Q: The target is the hemerythrin-like metal-binding protein from Clostridium, and the binder is an antibody Fv with a heavy chain (HC) and a light chain (LC), each numbered sequentially.
Target sequence: MKLIWEKSLEIGYPDIDNQHKELLERINYFFESVNSGATKEEVIRILDFLEKYTNDHCKLEEEIQRKYNYGKYNQQCIQHQVFRNHLQDIRYIYESYGVTGAVINYMQQKILDFWNYHIQKLDKDFGRFLKEKCKVTI
Starting HC and LC: VH: QVQLQQPGTDLVKPGASVKLSCKASGYDFDLYPMHWVKQRPGQGLEWIGNIIALIDLINQNEKFKNKATLTVDKSSSTAYMHLSSLTSEDSAVYYCAILDNNRGYWGQGTTLTVSS VL: DIVMTQSQKFMSTSVGDRVSVTCKASQNVNNRVAWYQQKPGQSPKALIYSAKFRASGVPDRFTGSGSGTDFTLTISDVQSEDLTEYFCEQYLRFRSTFGGGTKLEIK

Predicted complex (target, then binder):
């Protein structure tokens, strides 16, 4: 299983696009680790990364949204909090039941759902807003 | 759209067993915990347990360990709760609910009456 | 087992008032708290999740606050339809516990 970066995924704001590319690379690294027999440490590392990523991404969006007065950042931060709660639940399942095929499948599906929602939902609304405001400020 | 369908009522005799159903639609059934909640007349909500179909994980309130058995049929997206050795204390409304994410999807409840 | 305590079983209020319903967890539950409204003969309706986020379609007069062990549901500008029962819930680590409920009544 491998995510592919395509130009259609870009929203046109370099800092956000760079964060999305980093996220994709780290998810793909995790998926590769699963294929070669993921260790507990590798599972913990991806979970720690995703938690930090969602925090950093929300902060970046808040900075941009305050700069350009975008009114929908709360909805995006809410979805990041929901995903962080899912990461905590995944960590609990992993610690309780170990690295089994079913647990790995559950983790992959939850991470894929986050990626798809993050890119498809947030990109459409936020990207349109940024194109309008960036043109005005340049 | 998410829907949880439960039968409205069931009347049973003491000592019998009953299997309550909850048919789900409009979401990925396997990925989200299906919860069961008991509410006796005029009383509060009491969590019975949940099941996550994808990983066959069951979490259950110890109070109900010998009373309730949770299962799913993945092919029909239906959750089941089997209640055994029924007494009048089991007379209640039983809800199924999806409480992950926004916690906002509840069945209408099945009213179970245990009476001789 | 995490116990959720709603110390006030009944609260008196009037239409237009501001009222706060409280809930205390027996241990730290982070932000894993929800609030529900239940009218007689109906299923619970989620109002708040993750301690502070309103569920879809919930009026903005309902707000949630708190973290850790102390949680509050605040209703500003109380309406007549709000005079019903409210439950808190913790849902840490796939397990759920409900508070005993608080019924809002006419003063």
């Amino acid at each position: 299983m491998k995510l592919i970066w395509e130009k259609s995924l870009e929203i046109g704001y370099p800092d956000i696009d760079n964060q999305h590319k980093e996220l994709l690379e780290r998810i793909n690294y995790f998926f590769e680790s699963v294929n070669s027999g993921a260790t507990k440490e590798e599972v913990i590392r991806i979970l720690d990364f995703l938690e930090k990523y969602t925090n950093d991404h929300c902060k970046l969006e808040e900075e941009i949204q305050r700069k350009y007065n975008y009114g929908k950042y709360n909805q995006q931060c809410i979805q990041h909090q929901v995903f962080r709660n899912h990461l905590q639940d995944i960590r609990y399942i992993y610690e309780s039941y170990g690295v089994t095929g079913a647990v790995i499948n559950y983790m992959q599906q939850k991470i894929l759902d986050f990626w798809n929602y993050h890119i498809q939902k947030l990109d459409k609304d936020f990207g349109r807003f940024l194109k309008e405001k960036c043109k005005v400020t340049i | 759209q998410v829907q949880l369908q439960q039968p409205g009522t069931d009347l049973v005799k003491p000592g019998a067993s009953v299997k309550l159903s909850c048919k789900a639609s409009g979401y990925d059934f396997d990925l989200y915990p299906m919860h069961w909640v008991k509410q006796r007349p005029g009383q509060g909500l009491e969590w019975i347990g949940n099941i996550i179909a994808l990983i066959d994980l069951i979490n259950q309130n110890e109070k109900f360990k010998n009373k309730a058995t949770l299962t799913v049929d993945k092919s029909s997206s239906t959750a089941y709760m089997h209640l055994s050795s029924l007494t009048s204390e089991d007379s209640a409304v039983y809800y199924c609910a999806i409480l992950d994410n926004n916690r906002g999807y509840w069945g209408q409840g099945t009213t179970l009456t245990v009476s001789s | 087992d995490i116990v959720m305590t709603q110390s006030q079983k009944f609260m008196s209020t009037s239409v237009g008032d501001r009222v706060s319903v409280t809930c205390k967890a027996s241990q730290n539950v982070n932000n894993r708290v929800a609030w529900y409204q239940q009218k007689p003969g109906q299923s619970p309706k989620a109002l708040i999740y993750s301690a502070k986020f309103r569920a879809s379609g919930v009026p903005d007069r309902f707000t949630g606050s708190g973290s850790g062990t102390d949680f509050t549901l605040t209703i500003s500008d109380v309406q007549s339809e709000d005079l019903t029962e409210y439950f808190c819930e913790q849902y840490l680590r796939f397990r759920s516990t409900f508070g005993g409920g608080t019924k809002l009544e006419i003063k």
Every structure and every binding outcome discussed here is computed; none has been measured. In the first round, four HC swaps go in together: p.Tyr32Asn in CDR-H1, p.Leu57Met in CDR-H2, and p.Asn101Pro and p.Asn102Thr in CDR-H3. What's the binding outcome?

A: A predicted improvement, so all four swaps carry forward and this design becomes the incumbent. Tyr32 only grazes target Lys110, whereas Asn32 hydrogen-bonds to it. Met57 keeps the packing Leu57 has on target Ile93 and Tyr97. Pro101 still packs against target Val82 but gives up Asn101's hydrogen bond to target His86. Asn102 has no steady contact, while Thr102 lightly touches target Ile78, Gln79 and Val82. The swaps arrive together, so none can claim the credit.

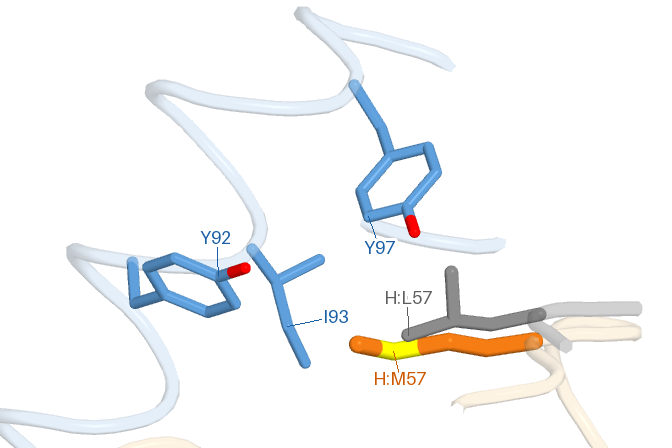
HC p.Leu57Met, with the old side chain in gray, the new one in orange and target residues Tyr92, Ile93 and Tyr97 in blue. In every panel, a dashed line is a polar contact in that particular model; some don't hold up in repeat predictions, and the text doesn't count them.

Q: Next is a single swap in CDR-L3, LC p.Phe94Ala. Does it weaken the interaction between the binder and the target?

A: Yes, the interaction is predicted to weaken, and the incumbent stays. Phe94 packs against target Asp89, Tyr92 and Ile93; Ala94 keeps only a faint touch on Asp89. The likely reason is size: alanine's side chain is too small to fill the space the phenylalanine ring occupied.

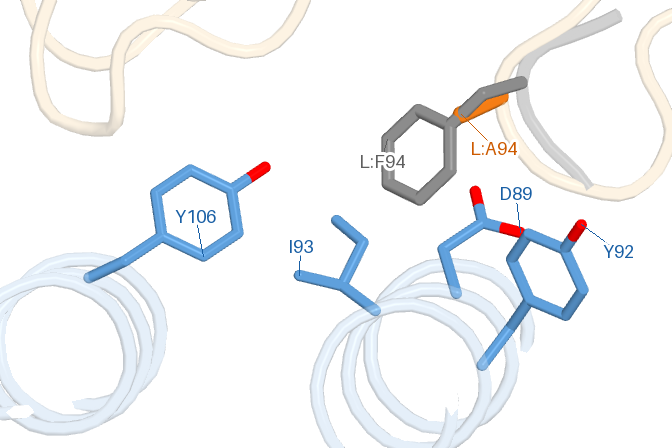
LC p.Phe94Ala beside target residues Asp89, Tyr92, Ile93 and Tyr106.

Q: Now four swaps: HC p.Ile55Ala in CDR-H2, with LC p.Ser50Asp in CDR-L2 and LC p.Tyr91His and p.Arg93Leu in CDR-L3. Is the binder improved?

A: It appears not; predicted binding is far worse, and the incumbent stands. Ile55 packs on target Ile93, Ala102 and Tyr106, but Ala55 holds only Tyr106. Nearby, HC Leu31 loses its packing on target Tyr106 and Lys110, though its backbone gains a hydrogen bond to Lys110. Asp50 does well on paper, packing on target Gln81 and hydrogen-bonding to Asn85. His91 loses a faint touch on Asn85, and Leu93 still packs on Tyr92. Lost hydrophobic bulk at HC 55 may be part of the cause, but the round doesn't isolate it.

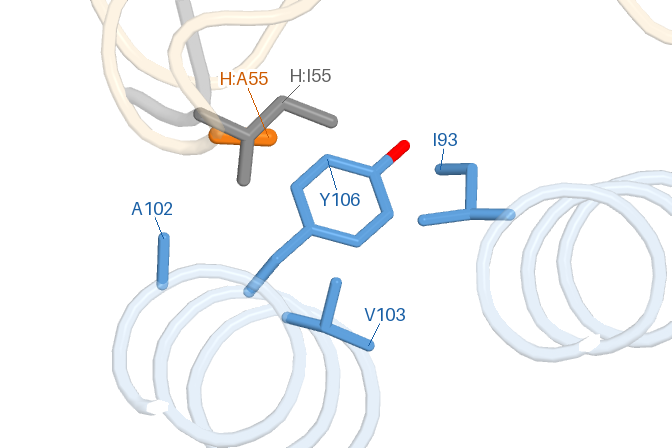
HC p.Ile55Ala beside target residues Ile93, Ala102, Val103 and Tyr106.

Q: True or false: with HC p.Leu31Tyr in CDR-H1, LC p.Arg32Thr in CDR-L1, LC p.Phe53Lys in CDR-L2 and LC p.Arg93Trp in CDR-L3, the binder no longer binds the target as well as the incumbent.

A: True; it is predicted to bind far less well, so none of the four is kept. In the incumbent, Leu31 packs on target Tyr106, Gln109 and Lys110; Arg32 packs on Asn85 and forms a salt bridge with Asp89; Phe53 packs on Cys77, Ile78 and Gln81; and Arg93 packs on Tyr92. The variant gives no reliable modelled placement, so its new contacts can't be read. One plausible factor is that threonine has no charge with which to pair with Asp89.

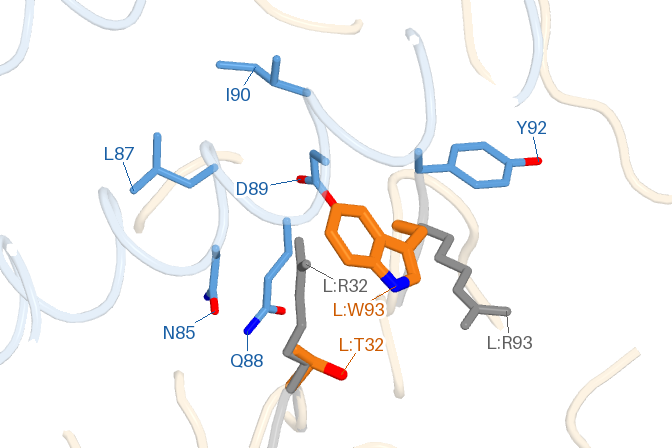
LC p.Arg93Trp and p.Arg32Thr, laid onto the earlier design's pose, near target residues Asn85, Leu87, Gln88, Asp89, Ile90 and Tyr92.

Q: What would you expect if HC p.Leu31Gln, HC p.Ile55Val, HC p.Ile58Val and LC p.Arg32Gln were applied together? The HC positions lie in CDR-H1 and CDR-H2, the LC one in CDR-L1.

A: Expect much weaker binding, going by the prediction; the incumbent remains. Gln31 packs only on target Gln109, dropping Tyr106 and Lys110. Val55 keeps Ala102 and Tyr106 but loses Ile93. Position 58 goes from no steady contact to a light touch on Tyr97. Gln32 merely grazes Asn85 and Gln88. HC Asp100 gains packing and a hydrogen bond at target His86, but also sits near the like-charged Asp89. A neutral glutamine can't replace the arginine's salt bridge, which may contribute to the loss.

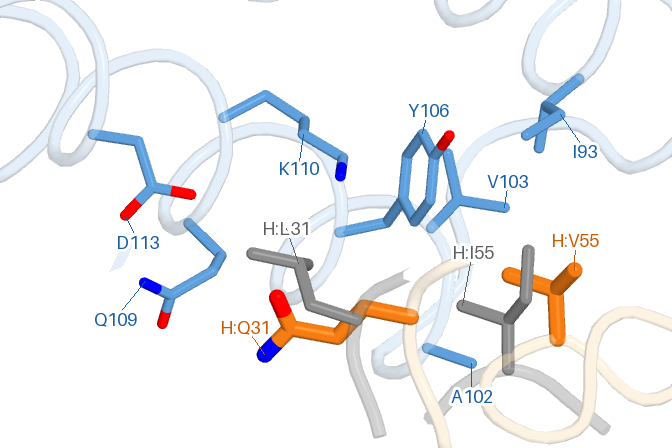
HC p.Leu31Gln and p.Ile55Val beside target residues Ile93, Ala102, Val103, Tyr106, Gln109, Lys110 and Asp113.

Q: What's the binding outcome of HC p.Met57Phe in CDR-H2, HC p.Pro101Asn in CDR-H3 and LC p.Asn30Gly in CDR-L1?

A: No meaningful shift is predicted, and the incumbent is unchanged. Phe57 packs on target Ile93 and Tyr97 just as Met57 does, presumably because both side chains are large and hydrophobic. Asn101 trades packing on Val82 for a hydrogen bond to His86. Gly30 loses a slight touch on Gln88, while LC Arg32 gains a hydrogen bond to that same residue.

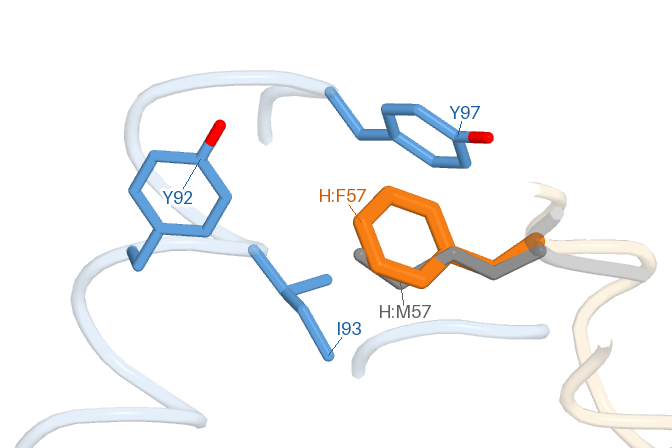
HC p.Met57Phe beside target residues Tyr92, Ile93 and Tyr97.

Q: Does combining HC p.Ile55Thr in CDR-H2, HC p.Thr102Asn in CDR-H3, and LC p.Ser50Phe and p.Phe53Gln in CDR-L2 weaken the interaction?

A: Yes, by a wide margin in the prediction, and the incumbent holds. What is at stake is Ile55's packing on target Ile93, Ala102 and Tyr106, Phe53's packing on Cys77, Ile78 and Gln81, and lighter touches from Thr102 and Ser50. The modelled complex is too uncertain to show what replaces them. Polar side chains at two hydrophobic contact points, HC 55 and LC 53, may be to blame, though the swaps can't be separated.

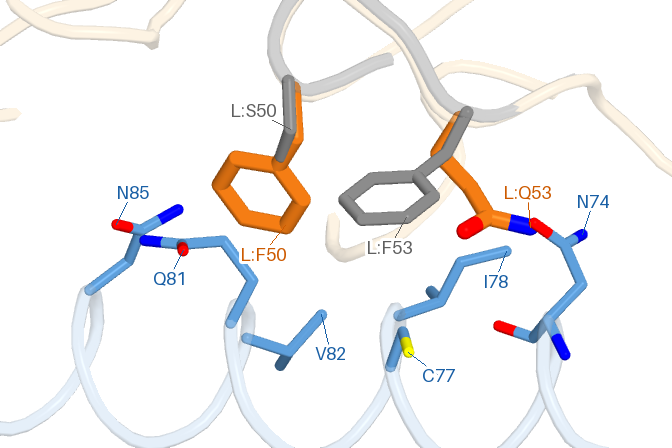
LC p.Phe53Gln and p.Ser50Phe, laid onto the earlier design's pose, near target residues Asn74, Cys77, Ile78, Gln81, Val82 and Asn85.

Q: Is the binder improved by HC p.Ile55Ser alone, in CDR-H2?

A: It appears not; predicted binding is far worse, and the incumbent stays. Here the swap stands alone, so the drop belongs to it. Ser55 still packs on target Ala102 but loses Ile93 and Tyr106. Neighbors shift too: HC Leu31 loses Lys110 and HC Leu54 loses Tyr106. HC Asp100 gains a salt bridge with Lys110 and LC Arg32 a hydrogen bond to Gln88, yet Asp100 also comes near like-charged Asp89. Serine is probably too small and too polar for this hydrophobic spot.

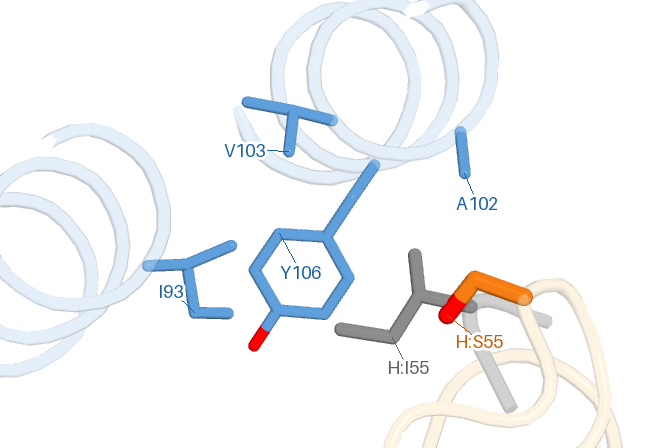
HC p.Ile55Ser beside target residues Ile93, Ala102, Val103 and Tyr106.

Q: True or false: with HC p.Thr102Glu in CDR-H3, LC p.Arg54Tyr in CDR-L2, and LC p.Tyr91Leu and p.Phe94Tyr in CDR-L3, the binder no longer binds as well as the incumbent.

A: False; it is predicted to bind about as well, though not better, so the incumbent is kept. Glu102 packs on target Gln79 and Tyr117. Tyr54 packs on Asn74, and its backbone hydrogen-bonds there, where Arg54 only brushes Asn74 and Ile78. Leu91 loses a faint touch on Asn85. Tyr94 keeps Asp89 and Ile93, loses Tyr92 and gains a hydrogen bond to Tyr106, while LC Arg32 gains one to Gln88. These gains and losses may simply offset each other.

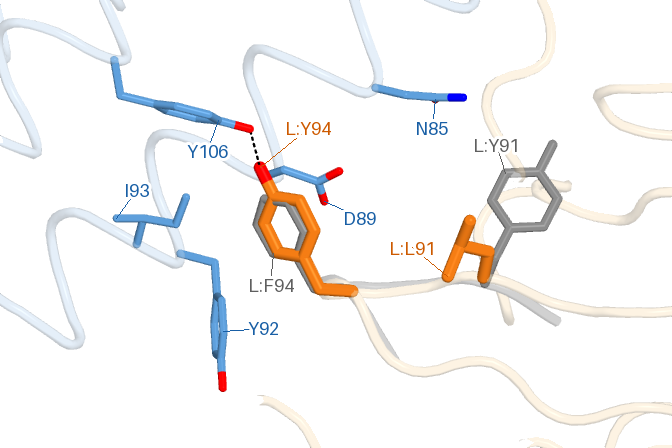
LC p.Phe94Tyr and p.Tyr91Leu beside target residues Asn85, Asp89, Tyr92, Ile93 and Tyr106.

Q: What would you expect if HC p.Leu54Met in CDR-H2, HC p.Pro101Leu in CDR-H3 and LC p.Phe94Tyr in CDR-L3 were applied?

A: Expect far weaker binding, according to the prediction; the incumbent stands. The contacts don't explain it. Met54 still packs on target Tyr106, Leu101 packs on Val82 and adds His86, and Tyr94 keeps all of Phe94's packing while gaining a hydrogen bond to Tyr106. HC Ile55, HC Met57 and LC Arg32 each pick up a contact as well. The only listed loss is HC Leu31's packing on Lys110.

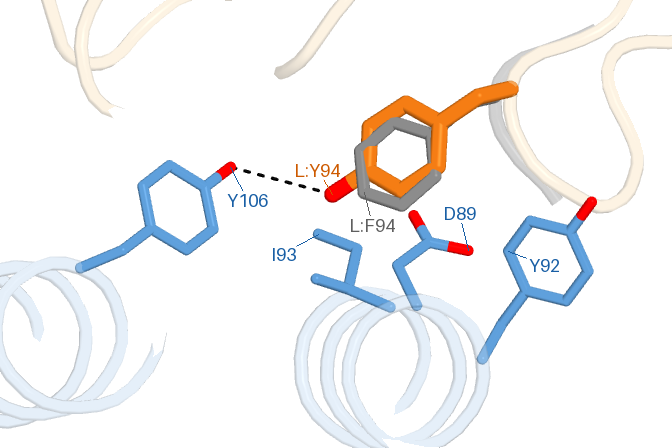
LC p.Phe94Tyr beside target residues Asp89, Tyr92, Ile93 and Tyr106.

Q: What's the binding outcome of LC p.Tyr91Arg, a lone swap in CDR-L3?

A: No meaningful shift is predicted, and the incumbent stays. Tyr91 only skims target Asn85, and Arg91 has no steady contact, so there is little to lose. Elsewhere, HC Thr102 gains packing on Ile78, LC Arg32 a hydrogen bond to Gln88, and LC Ser50 one to Asn85.

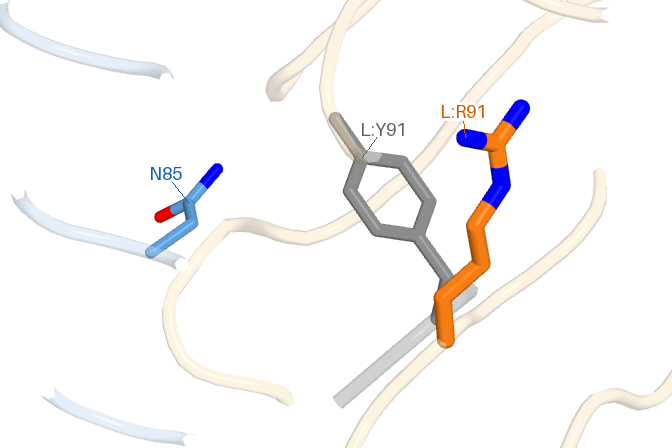
LC p.Tyr91Arg beside target residue Asn85.

Q: Does the set of HC p.Asn32Tyr in CDR-H1, HC p.Met57Phe in CDR-H2, LC p.Asn30Gly in CDR-L1 and LC p.Arg93Asn in CDR-L3 weaken the interaction?

A: No, the interaction is predicted to be essentially unaffected, and the incumbent remains. Tyr32 swaps a hydrogen bond to target Lys110 for one to Asp113. Phe57 keeps Ile93 and Tyr97 and adds Tyr92. Gly30 drops its light touch on Gln88, and Asn93 still packs on Tyr92. With most of the packing preserved, a flat result is reasonable.

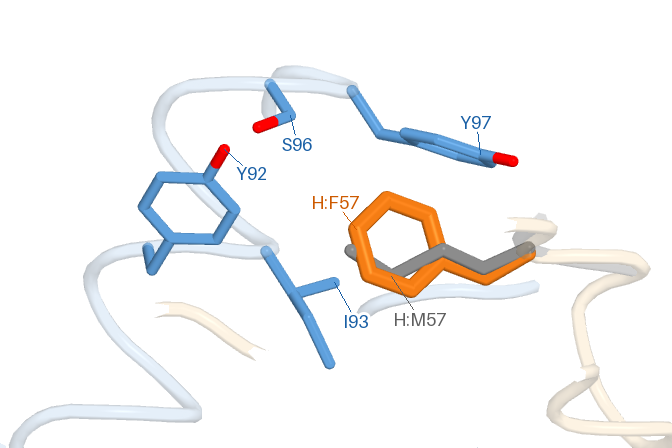
HC p.Met57Phe beside target residues Tyr92, Ile93, Ser96 and Tyr97.

Q: Is the binder improved by HC p.Asn32Tyr in CDR-H1, HC p.Ile52Leu in CDR-H2 and LC p.Phe53Ile in CDR-L2?

A: It appears not; the prediction is about level, so the incumbent stays. Tyr32 only grazes target Lys110 and Asp113. Leu52 packs on Tyr106 as Ile52 does. Ile53 keeps Ile78 and Gln81 but loses Cys77, perhaps because it stays hydrophobic while being smaller than phenylalanine. HC Leu31 loses Tyr106 and Lys110, while HC Asp100 gains a salt bridge with Lys110.

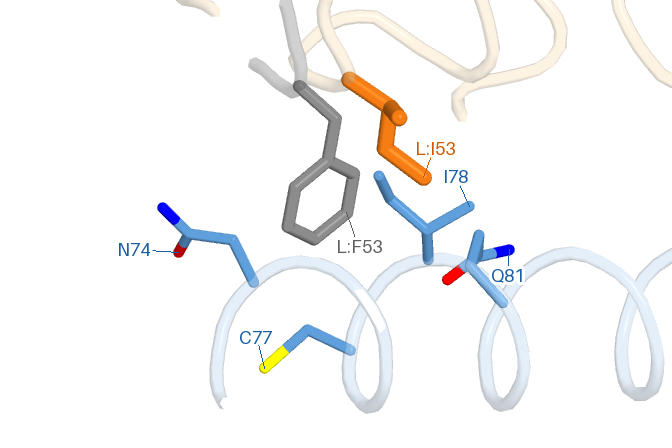
LC p.Phe53Ile beside target residues Asn74, Cys77, Ile78 and Gln81.

Q: True or false: with HC p.Thr102Met in CDR-H3, LC p.Phe53Tyr in CDR-L2 and LC p.Phe94Val in CDR-L3, the binder no longer binds as well as the incumbent.

A: False; it is predicted to bind better, and all three swaps carry forward into a new incumbent. Met102 packs firmly on target Ile78, Gln79 and Val82, which Thr102 only brushes; its longer hydrophobic side chain probably helps it reach them. Tyr53 keeps Ile78 and Gln81 but not Cys77. Val94 keeps Asp89 and Ile93 but not Tyr92. LC Asn31 and Arg32 gain hydrogen bonds to Gln81 and Gln88. The share owed to each swap is unknown.

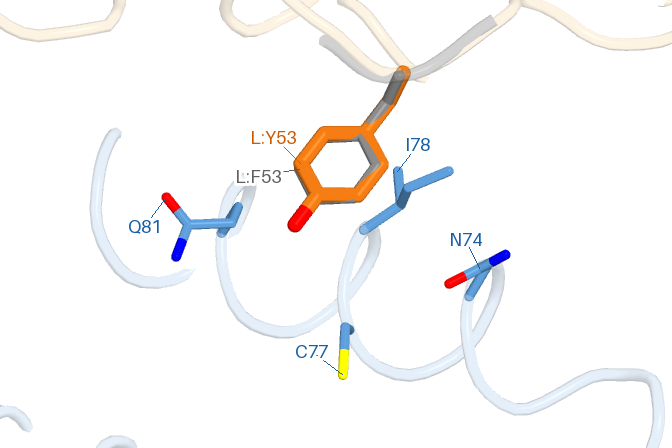
LC p.Phe53Tyr beside target residues Asn74, Cys77, Ile78 and Gln81.

Q: What would you expect if LC p.Tyr91Phe, in CDR-L3, were applied to this new incumbent?

A: Expect stronger binding, as predicted; the swap is kept. Its own contact hardly explains that, since Phe91 grazes target Asn85 just as Tyr91 does. The changes lie elsewhere: HC Pro101 gains packing on Ile78, and LC Tyr49 on Gln81 and Val82, while LC Asn31 loses its hydrogen bond to Gln81. How the swap leads to those shifts is unclear.

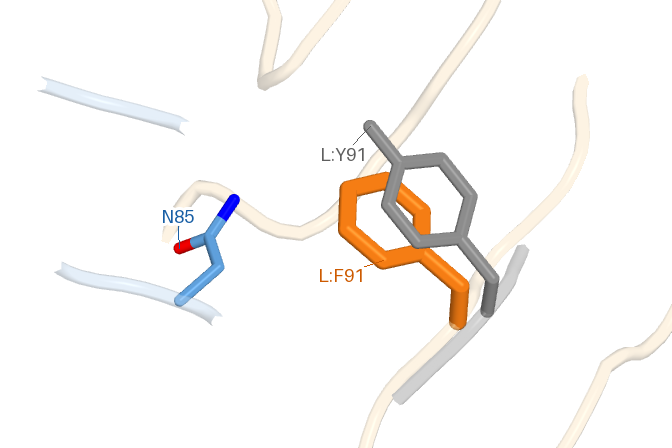
LC p.Tyr91Phe beside target residue Asn85.

Q: Which design comes out on top overall?

A: The one carrying LC p.Tyr91Phe on top of the two earlier sets of kept swaps. It is predicted to bind far better than the starting design.
Best design, HC and LC: VH: QVQLQQPGTDLVKPGASVKLSCKASGYDFDLNPMHWVKQRPGQGLEWIGNIIALIDMINQNEKFKNKATLTVDKSSSTAYMHLSSLTSEDSAVYYCAILDPMRGYWGQGTTLTVSS VL: DIVMTQSQKFMSTSVGDRVSVTCKASQNVNNRVAWYQQKPGQSPKALIYSAKYRASGVPDRFTGSGSGTDFTLTISDVQSEDLTEYFCEQFLRVRSTFGGGTKLEIK

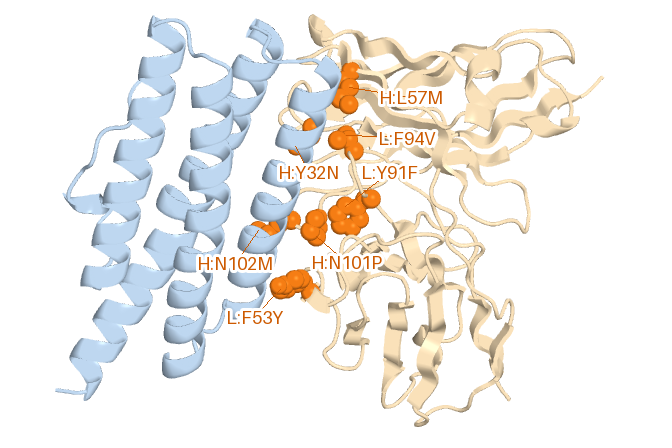
The whole final complex, with the target in pale blue, the binder in pale orange and the side chains that differ from the start as orange spheres.

Q: So what does this target want from a binder?

A: The predictions favor a hydrophobic core with charged and polar contacts around it. HC 55 is the clearest case: keep isoleucine against target Ile93, Ala102 and Tyr106. Serine alone is far worse, and alanine, valine and threonine all appear in sets that do badly. HC 57 is more forgiving, with leucine, methionine and phenylalanine all packing on Ile93 and Tyr97. Leucine looks best kept at HC 31, though its replacements were only tried in groups.

At HC 102, methionine suits the patch around Ile78 and Gln79. At LC 53, a tyrosine or phenylalanine packs on Ile78 and Gln81; isoleucine seems tolerable, while lysine and glutamine appear only in failing sets. LC 94 needs more bulk than alanine. Valine sits in the best design, and tyrosine gives mixed results in groups.

Keep arginine at LC 32 to pair with Asp89, since both sets that neutralize it fare far worse, though other swaps share the blame. HC 32 accepts asparagine or tyrosine. At LC 91, arginine is neutral and phenylalanine helps, for reasons the contacts leave open. Above all, avoid small or polar side chains at HC 55, and don't judge a swap by its contact list alone: one set kept nearly all its contacts and was still predicted to bind far worse.